# Side-chain substitutions in a minibinder against a putative Aurantimonadaceae acetyltransferase

A proline in the middle of a proline-rich loop was the most distinctive residue of the site, offering a rigid, nonpolar ring and no backbone NH for hydrogen bonding. The target, a putative acetyltransferase from Aurantimonadaceae, also presented a helix and a strand bearing lysine and arginine side chains. A 94-residue minibinder met this surface with two helices.

Target sequence: MTSSKSERHEIGVRAAEPSDLDALADIMNGHDYRFGTMRLPHESREAARSRLFERPGQTSLVAEIESEIVGLASLVRLSDRRAHVGLIGMGVRDGWSGRGVGTALLSELIDLADNWLGLVRLELDVYADNGPGIALYRKFGFRDEGVRPAAAIRDGAYADMLMMGRLRPPSPLPGDGIVDP

Starting binder sequence: SEAAIAEYRLIIEILDEGYEDFEEEKKKALQIAYDHYLKQMAEAGPGDYKERARIKRQYEDVARRIRNWYNPEIKDAQDMRAEVQAKLEAELRQ

Predicted starting complex, target first:
């Protein structure tokens, strides 16, 4: 008889759907979520729907544990001379931090960016005091590209924002890579 | 405080996972590049010195680009880990 091992919660990642809007609004109105992101309090459902589902070039993903939505991430493709670039935003539901949710979401977005959309560069901003978020982004190859002092107001105080960027790793096969770092 | 200690430990865990993943990814990418090099060399004629030199240079360039991508990421993870470890140790001395 094999002994049972401690089971990890299975984190499912899927496309966000408009029917998710109420659950996502609850998450985005959470205190820690707003504190760690650029969300304003009291965003209307209509504004959230437009931002999450109606922007050209946007992919929105949710993370679920046991059918409960616990995180949200988005990738917005830029256009014209920046069409090789994607912008990433993400956040985890209050009370669910530290359980691999960010890793699961970011892993799926990077796979989409690198292997399905052919993007060369990903960009994001993160509060400079968000150590866990910065560590997560470093885990996936994002590098510091500069600090914008007092770039946001957060609960009445100015906060610095760290800009981070990631270049797609080079192909191990000659002639496949488009841009070398 | 207990909250700061928990946060520093979480940061270290994330960085250690990233370091392990990068080492494995780098190793796999270098192996794929080397296997491709061996295939091209096997297909080249034994007296075609120009083509064989081109294949070798191409492989060396691919391997260099792979290392140049992964090695700074591995070093940056190690550097941040050391910084956070020092903060954790200082907090534990409280």
């Amino acid at each position: 008889m094999t002994s049972s091992k401690s089971e990890r919660h299975e984190i499912g990642v899927r496309a966000a759907e408009p029917s998710d809007l109420d659950a996502l609004a609850d998450i985005m109105n959470g205190h820690d979520y707003r504190f760690g992101t650029m969300r304003l309090p009291h965003e209307s459902r209509e504004a959230a729907r437009s931002r999450l589902f109606e922007r050209p070039g946007q992919t929105s993903l949710v993370a679920e544990i046991e059918s409960e939505i616990v995180g949200l991430a988005s990738l917005v493709r830029l256009s014209d001379r920046r069409a090789h670039v994607g912008l990433i935003g993400m956040g985890v539901r209050d009370g669910w931090s530290g359980r691999g949710v960010g890793t699961a979401l970011l892993s799926e977005l990077i796979d989409l960016a690198d292997n399905w959309l052919g993007l060369v560069r990903l960009e994001l901003d993160v509060y400079a005091d968000n150590g866990p978020g910065i560590a997560l982004y470093r885990k996936f190859g994002f590098r510091d590209e500069g600090v914008r002092p007092a770039a946001a107001i957060r609960d009445g105080a100015y906060a610095d924002m760290l800009m981070m960027g990631r270049l797609r790793p080079p192909s191990p096969l000659p002639g496949d890579g488009i841009v070398d770092p | 405080s207990e909250a700061a200690i928990a946060e520093y430990r979480l940061i270290i865990e994330i960085l250690d996972e990233g370091y392990e993943d990068f080492e494995e990814e780098k190793k796999k990418a270098l192996q794929i590049a080397y296997d491709h090099y061996l295939k091209q060399m096997a297909e080249a004629g034994p007296g075609d010195y120009k083509e064989r030199a081109r294949i070798k240079r191409q492989y060396e360039d691919v391997a260099r680009r792979i290392r140049n991508w992964y090695n700074p990421e591995i070093k940056d993870a190690q550097d941040m880990r050391a910084e956070v470890q020092a903060k954790l140790e200082a907090e534990l001395r409280q």

All structures were computer models, and effects on binding were predicted from their interfaces rather than measured. Each candidate was compared with its parent, the best design at that point.

## 1. p.Trp69Ala

Trp69, in the binder's second helix, lay against target Arg168, Pro169, Pro170 and Pro181 and hydrogen-bonded to the backbone of Leu167. Replacing it with alanine greatly reduced predicted binding, and the starting design remained the parent. Ala69 reached only target Pro170. A methyl group presumably could not replace the broad indole ring, which both covers prolines and donates a hydrogen bond.

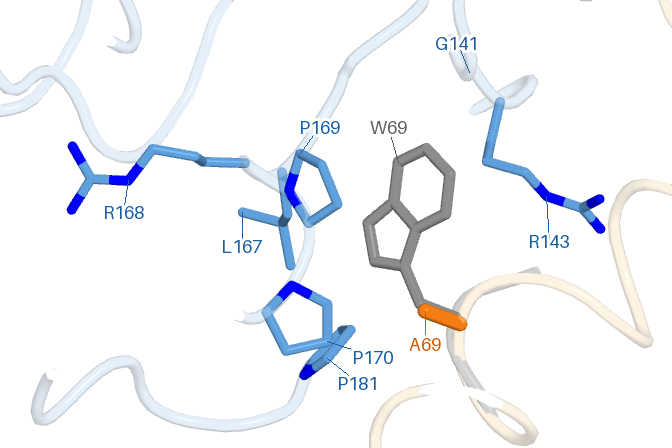
The p.Trp69Ala substitution, with the old side chain in gray, the new in orange and target residues, including Leu167 to Pro170, in blue. Only one of the repeated predictions is pictured each time, with dashes for its possible hydrogen bonds; the text counts only contacts that most of the models share.

## 2. p.Gly18Trp and p.Glu73Lys

Binder Gly18, in the first helix, grazed target Lys139, while Glu73, in the second, contacted target Gly141 and formed a salt bridge with Arg143. Predicted binding was sharply reduced, and the pair was discarded. The candidate could not be placed reliably on the target, leaving its contacts unknown. Crowding by tryptophan or repulsion between lysine and target Arg143 might have contributed.

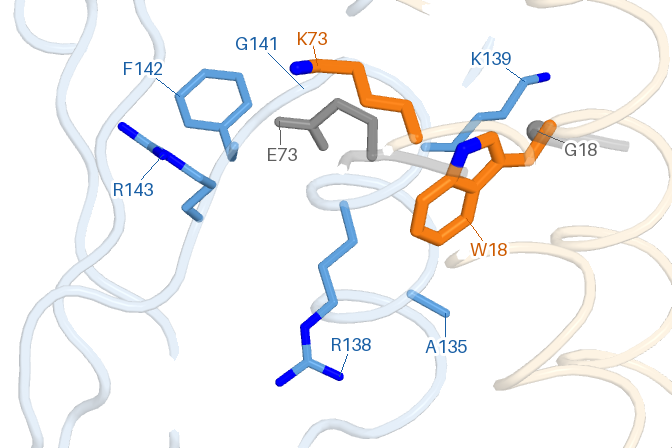
Substitutions p.Gly18Trp and p.Glu73Lys, with target Lys139, Gly141 and Arg143.

## 3. p.Leu10Ala and p.Ile14Glu

In the binder's first helix, Leu10 rested on target Gly98 and Pro132, and Ile14 on target Ala135 and Lys139. This candidate showed a large reduction in predicted binding and was not kept. The binder shifted, Ala10 made no lasting contact, and binder Met80 left target Ala135. Glu14 still touched Ala135 and formed a salt bridge with target Lys139. The new ion pair apparently did not compensate for lost nonpolar packing, although the two substitutions could not be judged separately.

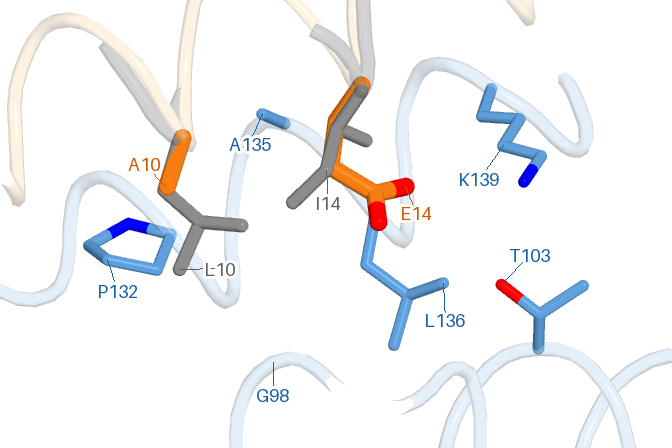
Substitutions p.Leu10Ala and p.Ile14Glu, with target Gly98, Pro132, Ala135 and Lys139.

## 4. p.Ala33Glu

Ala33 of the binder's first helix sat against target Pro172. With glutamate there, predicted binding was greatly reduced, so alanine stayed. Glu33 still met Pro172, but binder His36, Gln58 and Val62 lost their respective contacts with target Leu173, Pro174 and Pro172. The longer, charged side chain probably kept this nonpolar loop from settling against the helices.

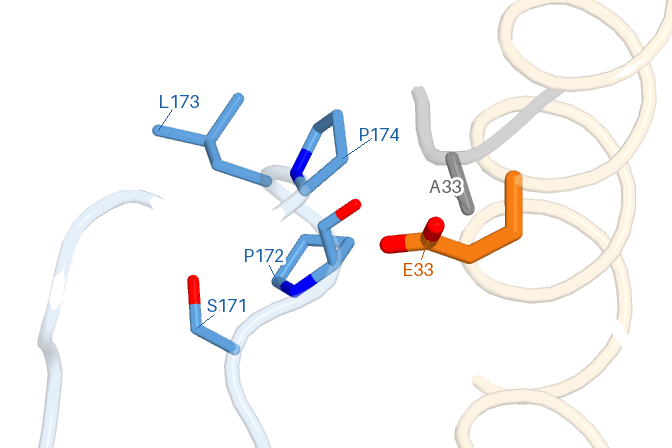
The p.Ala33Glu substitution beside target Ser171 to Pro174.

## 5. p.Ala77Val

Ala77, in the binder's second helix, had no consistent partner on the target. Valine improved predicted binding, and this candidate became the parent. Val77 reached target Arg138. Arginine has a hydrocarbon stem beneath its charged tip, and valine's additional methyl groups probably filled a gap beside it.

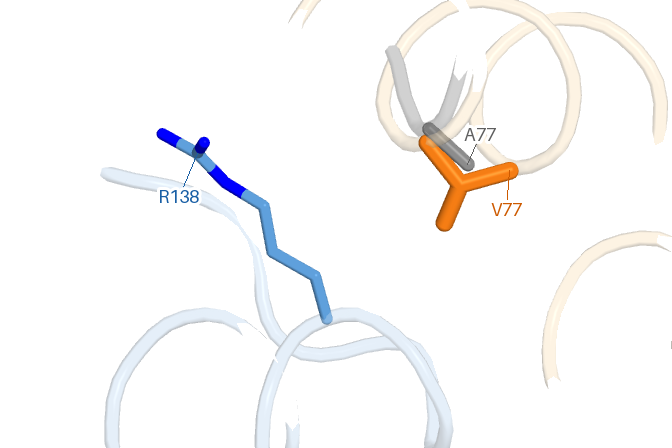
The p.Ala77Val substitution beside target Arg138.

## 6. p.Glu17Asn and p.Met80Lys

Binder Glu17 formed a salt bridge with target Lys139, and binder Met80 covered Ile134, Ala135 and Arg138 of the same target helix. Together the substitutions severely reduced predicted binding, and neither was retained. The binder adopted a different pose, in which neither new residue held a stable contact. Removing an acid and adding a positive charge plausibly suited this basic helix poorly, as did losing methionine's nonpolar surface, but each substitution's share was unresolved.

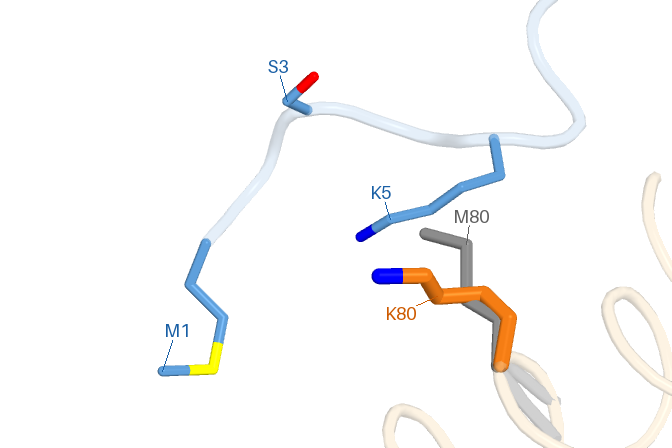
The p.Met80Lys substitution, with the old binder overlaid on the new pose near target Met1, Ser3 and Lys5.

## 7. p.Ile66Leu

Ile66, in the binder's second helix, touched target Pro172. Exchanging it for its isomer left predicted binding essentially unchanged, and the parent was kept. Leu66 contacted both Pro170 and Pro172 of the target. Either aliphatic shape seemed adequate here, and the added contact brought no evident benefit.

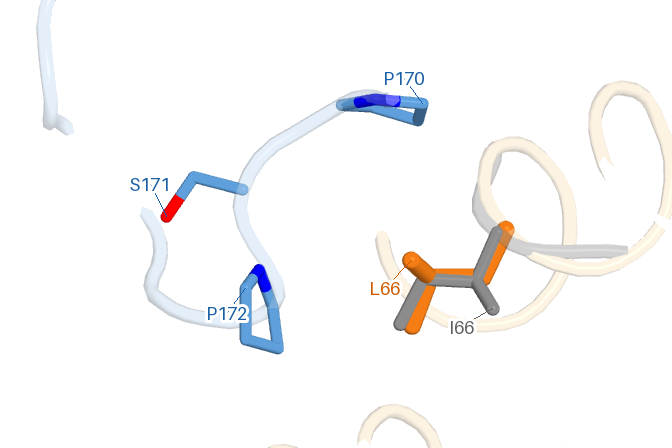
The p.Ile66Leu substitution near target Pro170, Ser171 and Pro172.

## 8. p.Phe22Val and p.Gln58Met

Binder Phe22 lay over Lys139 and Gly141 at the end of the target helix, while binder Gln58 met target Pro174. A large reduction in predicted binding followed, and the candidate was dropped. Met58 preserved the proline contact, whereas Val22 only brushed Lys139. Binder Ile14 gained contact with target Pro132, and binder Trp69 lost a backbone hydrogen bond to target Arg143. Loss of the aromatic ring's reach was the likelier cause, though it was not tested alone.

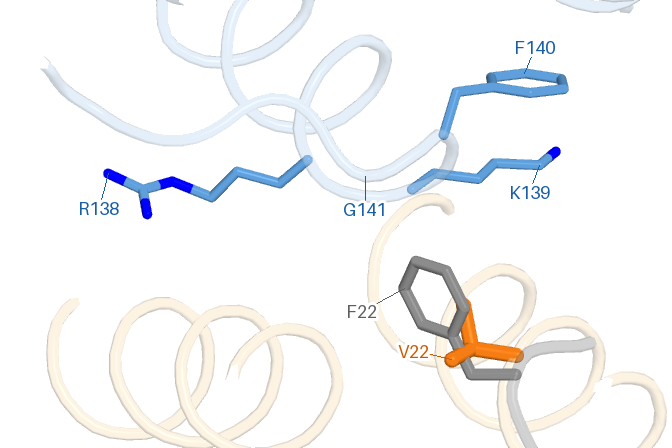
The p.Phe22Val substitution near target Arg138 to Gly141.

## 9. p.Pro72Glu

Pro72, in the binder's second helix, leaned against target Arg143. Predicted binding was about the same with glutamate, which was not adopted. Glu72 touched Arg143 without forming a salt bridge, and binder Trp69 lost its backbone hydrogen bond to that arginine. Merely placing an acid near a basic residue appeared insufficient to help.

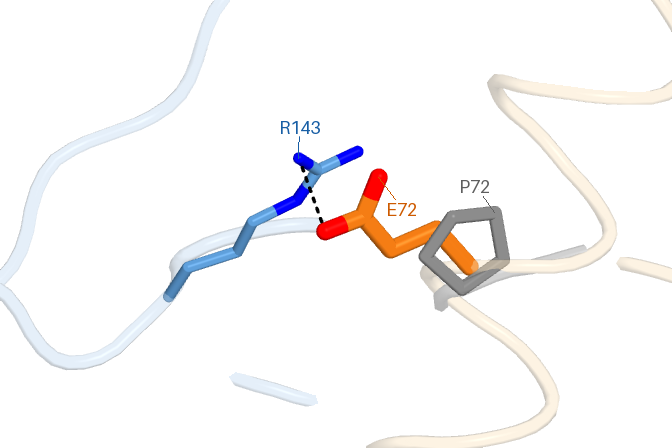
The p.Pro72Glu substitution beside target Arg143.

## 10. p.Ala29Trp and p.Val77Lys

Binder Ala29 made marginal contact with target Pro172, and binder Val77 rested against target Arg138. The pair reduced predicted binding, leaving the parent in place. Trp29 reached target Pro172 and Leu173, while Lys77 contacted target Arg138 and Lys139 and hydrogen-bonded to the Arg138 backbone. Binder Ile11 and Trp69 also gained contacts, but binder Phe22, Ile32 and Arg65 lost their packing against target Lys139, Pro172 and Pro170, respectively. The larger side chains may have made their contacts at the expense of the existing fit.

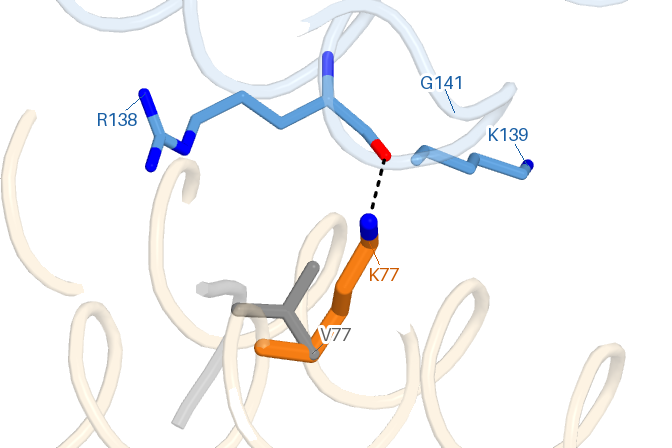
The p.Val77Lys substitution with target Arg138, Lys139 and Gly141.

## 11. p.Trp69Met

In the parent, binder Trp69 covered target Pro169, Pro170 and Pro181, with backbone hydrogen bonds involving target Arg143 and Leu167. Methionine reduced predicted binding and was not carried forward. It touched the same prolines and Leu167 but made neither hydrogen bond, and the salt bridge to target Arg143 passed from binder Glu73 to Asp76. A flexible nonpolar chain seemed to replace only part of what tryptophan supplied.

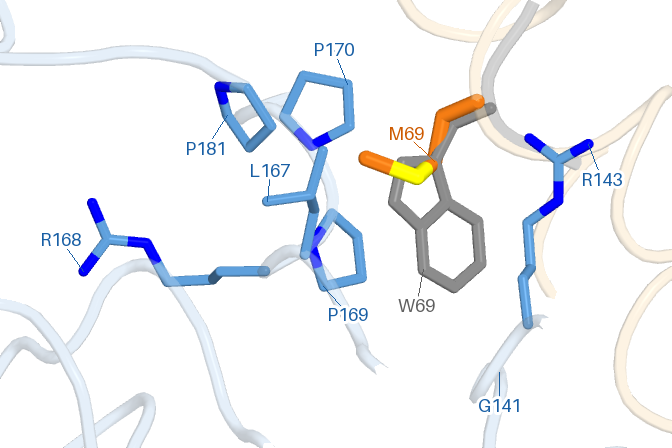
The p.Trp69Met substitution with target Arg143, Leu167, Pro169, Pro170 and Pro181.

## 12. p.Leu10Asn

Binder Leu10 contacted target Gly98 and Pro132. Asparagine made no appreciable difference to predicted binding, and leucine stayed. Asn10 only skimmed those residues, while binder Trp69 gained contact with target Arg168 and lost its backbone hydrogen bond to Arg143. Close packing at position 10 thus appeared dispensable, which suggested, without proving, that p.Ile14Glu had been the more damaging substitution in candidate 3.

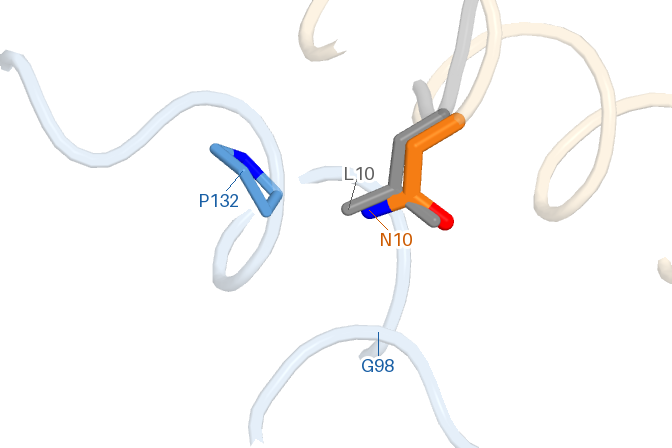
The p.Leu10Asn substitution near target Gly98 and Pro132.

## 13. p.Gln40Ala and p.Glu73Ala

Gln40, in the binder's first helix, lightly touched target Pro174, while binder Glu73 contacted target Gly141 and formed a salt bridge with Arg143. Predicted binding improved, and both alanines passed into the new parent. Ala40 had no persistent contact, and Ala73 scarcely reached Arg143. However, binder Phe22 gained contact with target Phe140, binder Trp69 with target Gly141, and binder Asp76 with Arg143, to which it was salt-bridged. Shortening the side chains may have let other residues settle closer, but neither substitution could be credited alone.

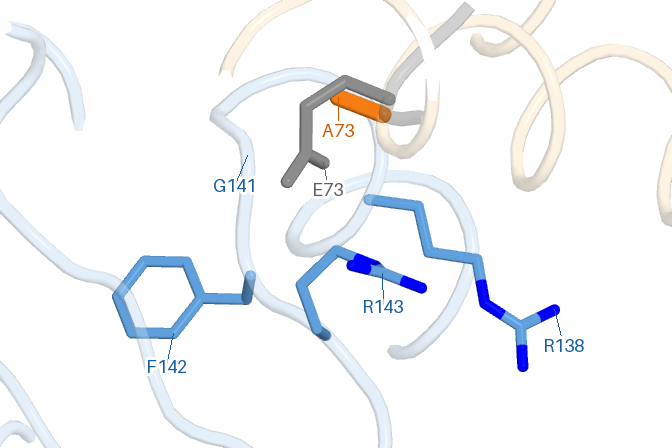
The p.Glu73Ala substitution with target Arg138 and Gly141 to Arg143.

## 14. p.Trp69Glu

Binder Trp69 now spanned target Gly141, Pro169 and Pro170 and retained its hydrogen bond to the Leu167 backbone. Predicted binding was greatly reduced by glutamate, and the parent stood. Glu69 kept only the proline contacts. Binder Phe22 and Asp76 lost their packing against target Phe140 and Arg143, although binder Glu17 and Asp76 made other contacts. A carboxylate probably paid a desolvation cost beside the prolines, and it could not donate a hydrogen bond as indole does.

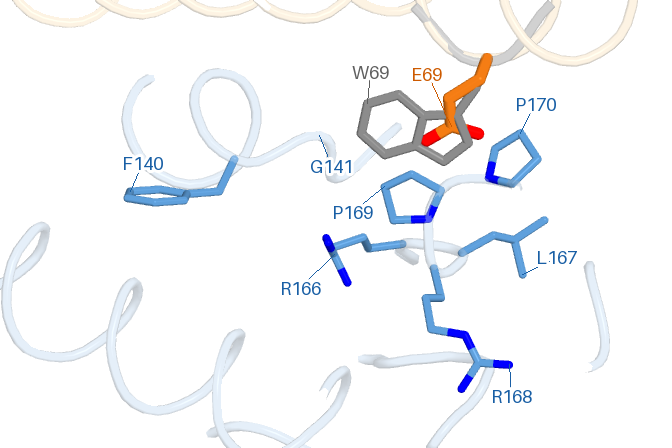
The p.Trp69Glu substitution with target Gly141, Leu167, Pro169 and Pro170.

## 15. p.Trp69Phe and p.Met80Phe

Binder Trp69 bridged target Gly141, Leu167, Pro169 and Pro170, while binder Met80 lay along target Gly131, Ile134, Ala135 and Arg138. With phenylalanine at both positions, predicted binding was reduced, and the pair was set aside. Phe69 kept the prolines but lost Gly141 and the Leu167 hydrogen bond, and Phe80 lost Gly131. Contacts elsewhere changed as in candidate 14. An aromatic ring without the indole NH may have been insufficient, although the stiffer residue at position 80 could also have contributed.

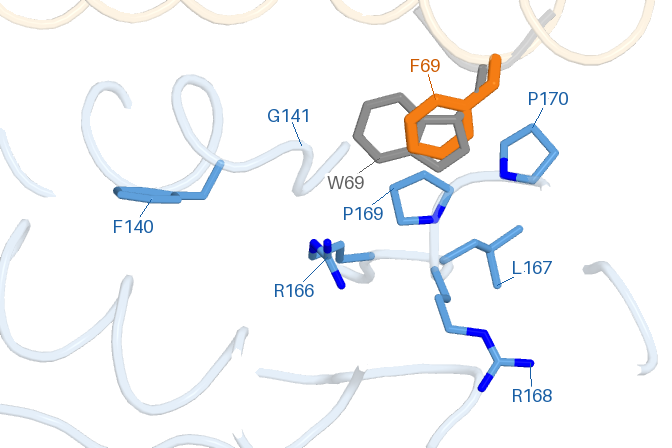
The p.Trp69Phe substitution with target Gly141, Leu167, Pro169 and Pro170.

## 16. p.Asp76Ser

Asp76, in the binder's second helix, lay against target Arg143 and formed a salt bridge with it. Serine left predicted binding effectively unchanged and was not adopted. Ser76 instead made hydrogen bonds with target Arg138, including one involving the backbone. One polar interaction may have roughly offset the loss of the other.

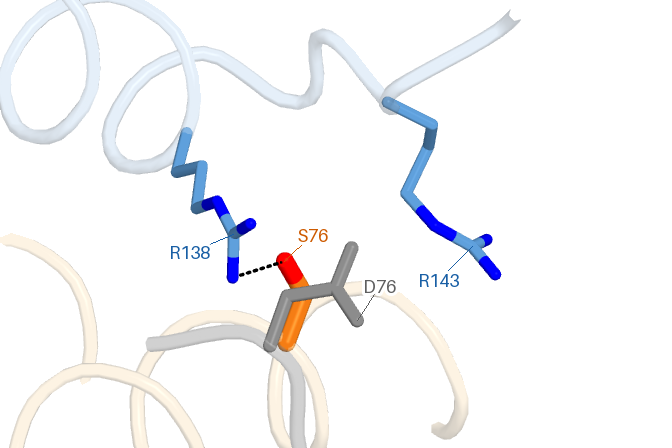
The p.Asp76Ser substitution with target Arg138 and Arg143.

## The resulting design and the preferences of the site

Candidate 13 was the best design overall. It carried p.Gln40Ala, p.Glu73Ala and p.Ala77Val, its interface was modelled with confidence, and its predicted binding was greatly improved over the start.

Final binder sequence: SEAAIAEYRLIIEILDEGYEDFEEEKKKALQIAYDHYLKAMAEAGPGDYKERARIKRQYEDVARRIRNWYNPAIKDVQDMRAEVQAKLEAELRQ

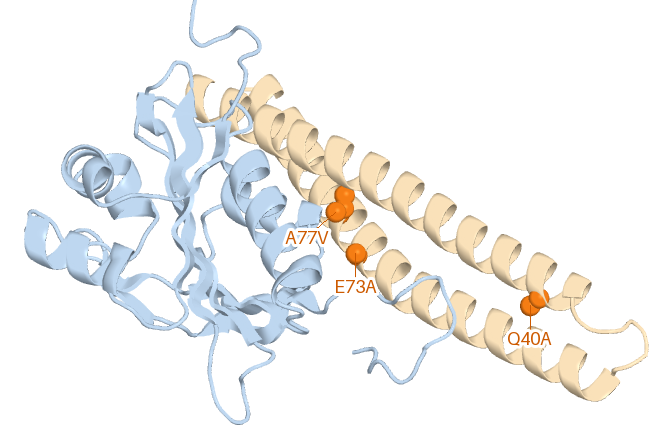
The final complex, with the target in pale blue, the binder in pale orange and side chains differing from the start as orange spheres.

The predictions most clearly favored tryptophan at binder position 69, where it covered target Pro169 and Pro170 and hydrogen-bonded to the Leu167 backbone. Around target Pro172, they favored a small alanine over glutamate at binder position 33 and accepted isoleucine or leucine at 66. Along the target helix, they favored valine at binder position 77. They also supported keeping the binder's nonpolar Ile14, Phe22 and Met80 and acidic Glu17, although that evidence came only from paired substitutions.

Binder positions 10, 72 and 76 tolerated the polar replacements tried, and alanines at 40 and 73 were favored together. The predictions argued against replacing the indole, introducing charge where nonpolar side chains met the target closely, and counting on bulk or an extra salt bridge to make up for disturbed packing.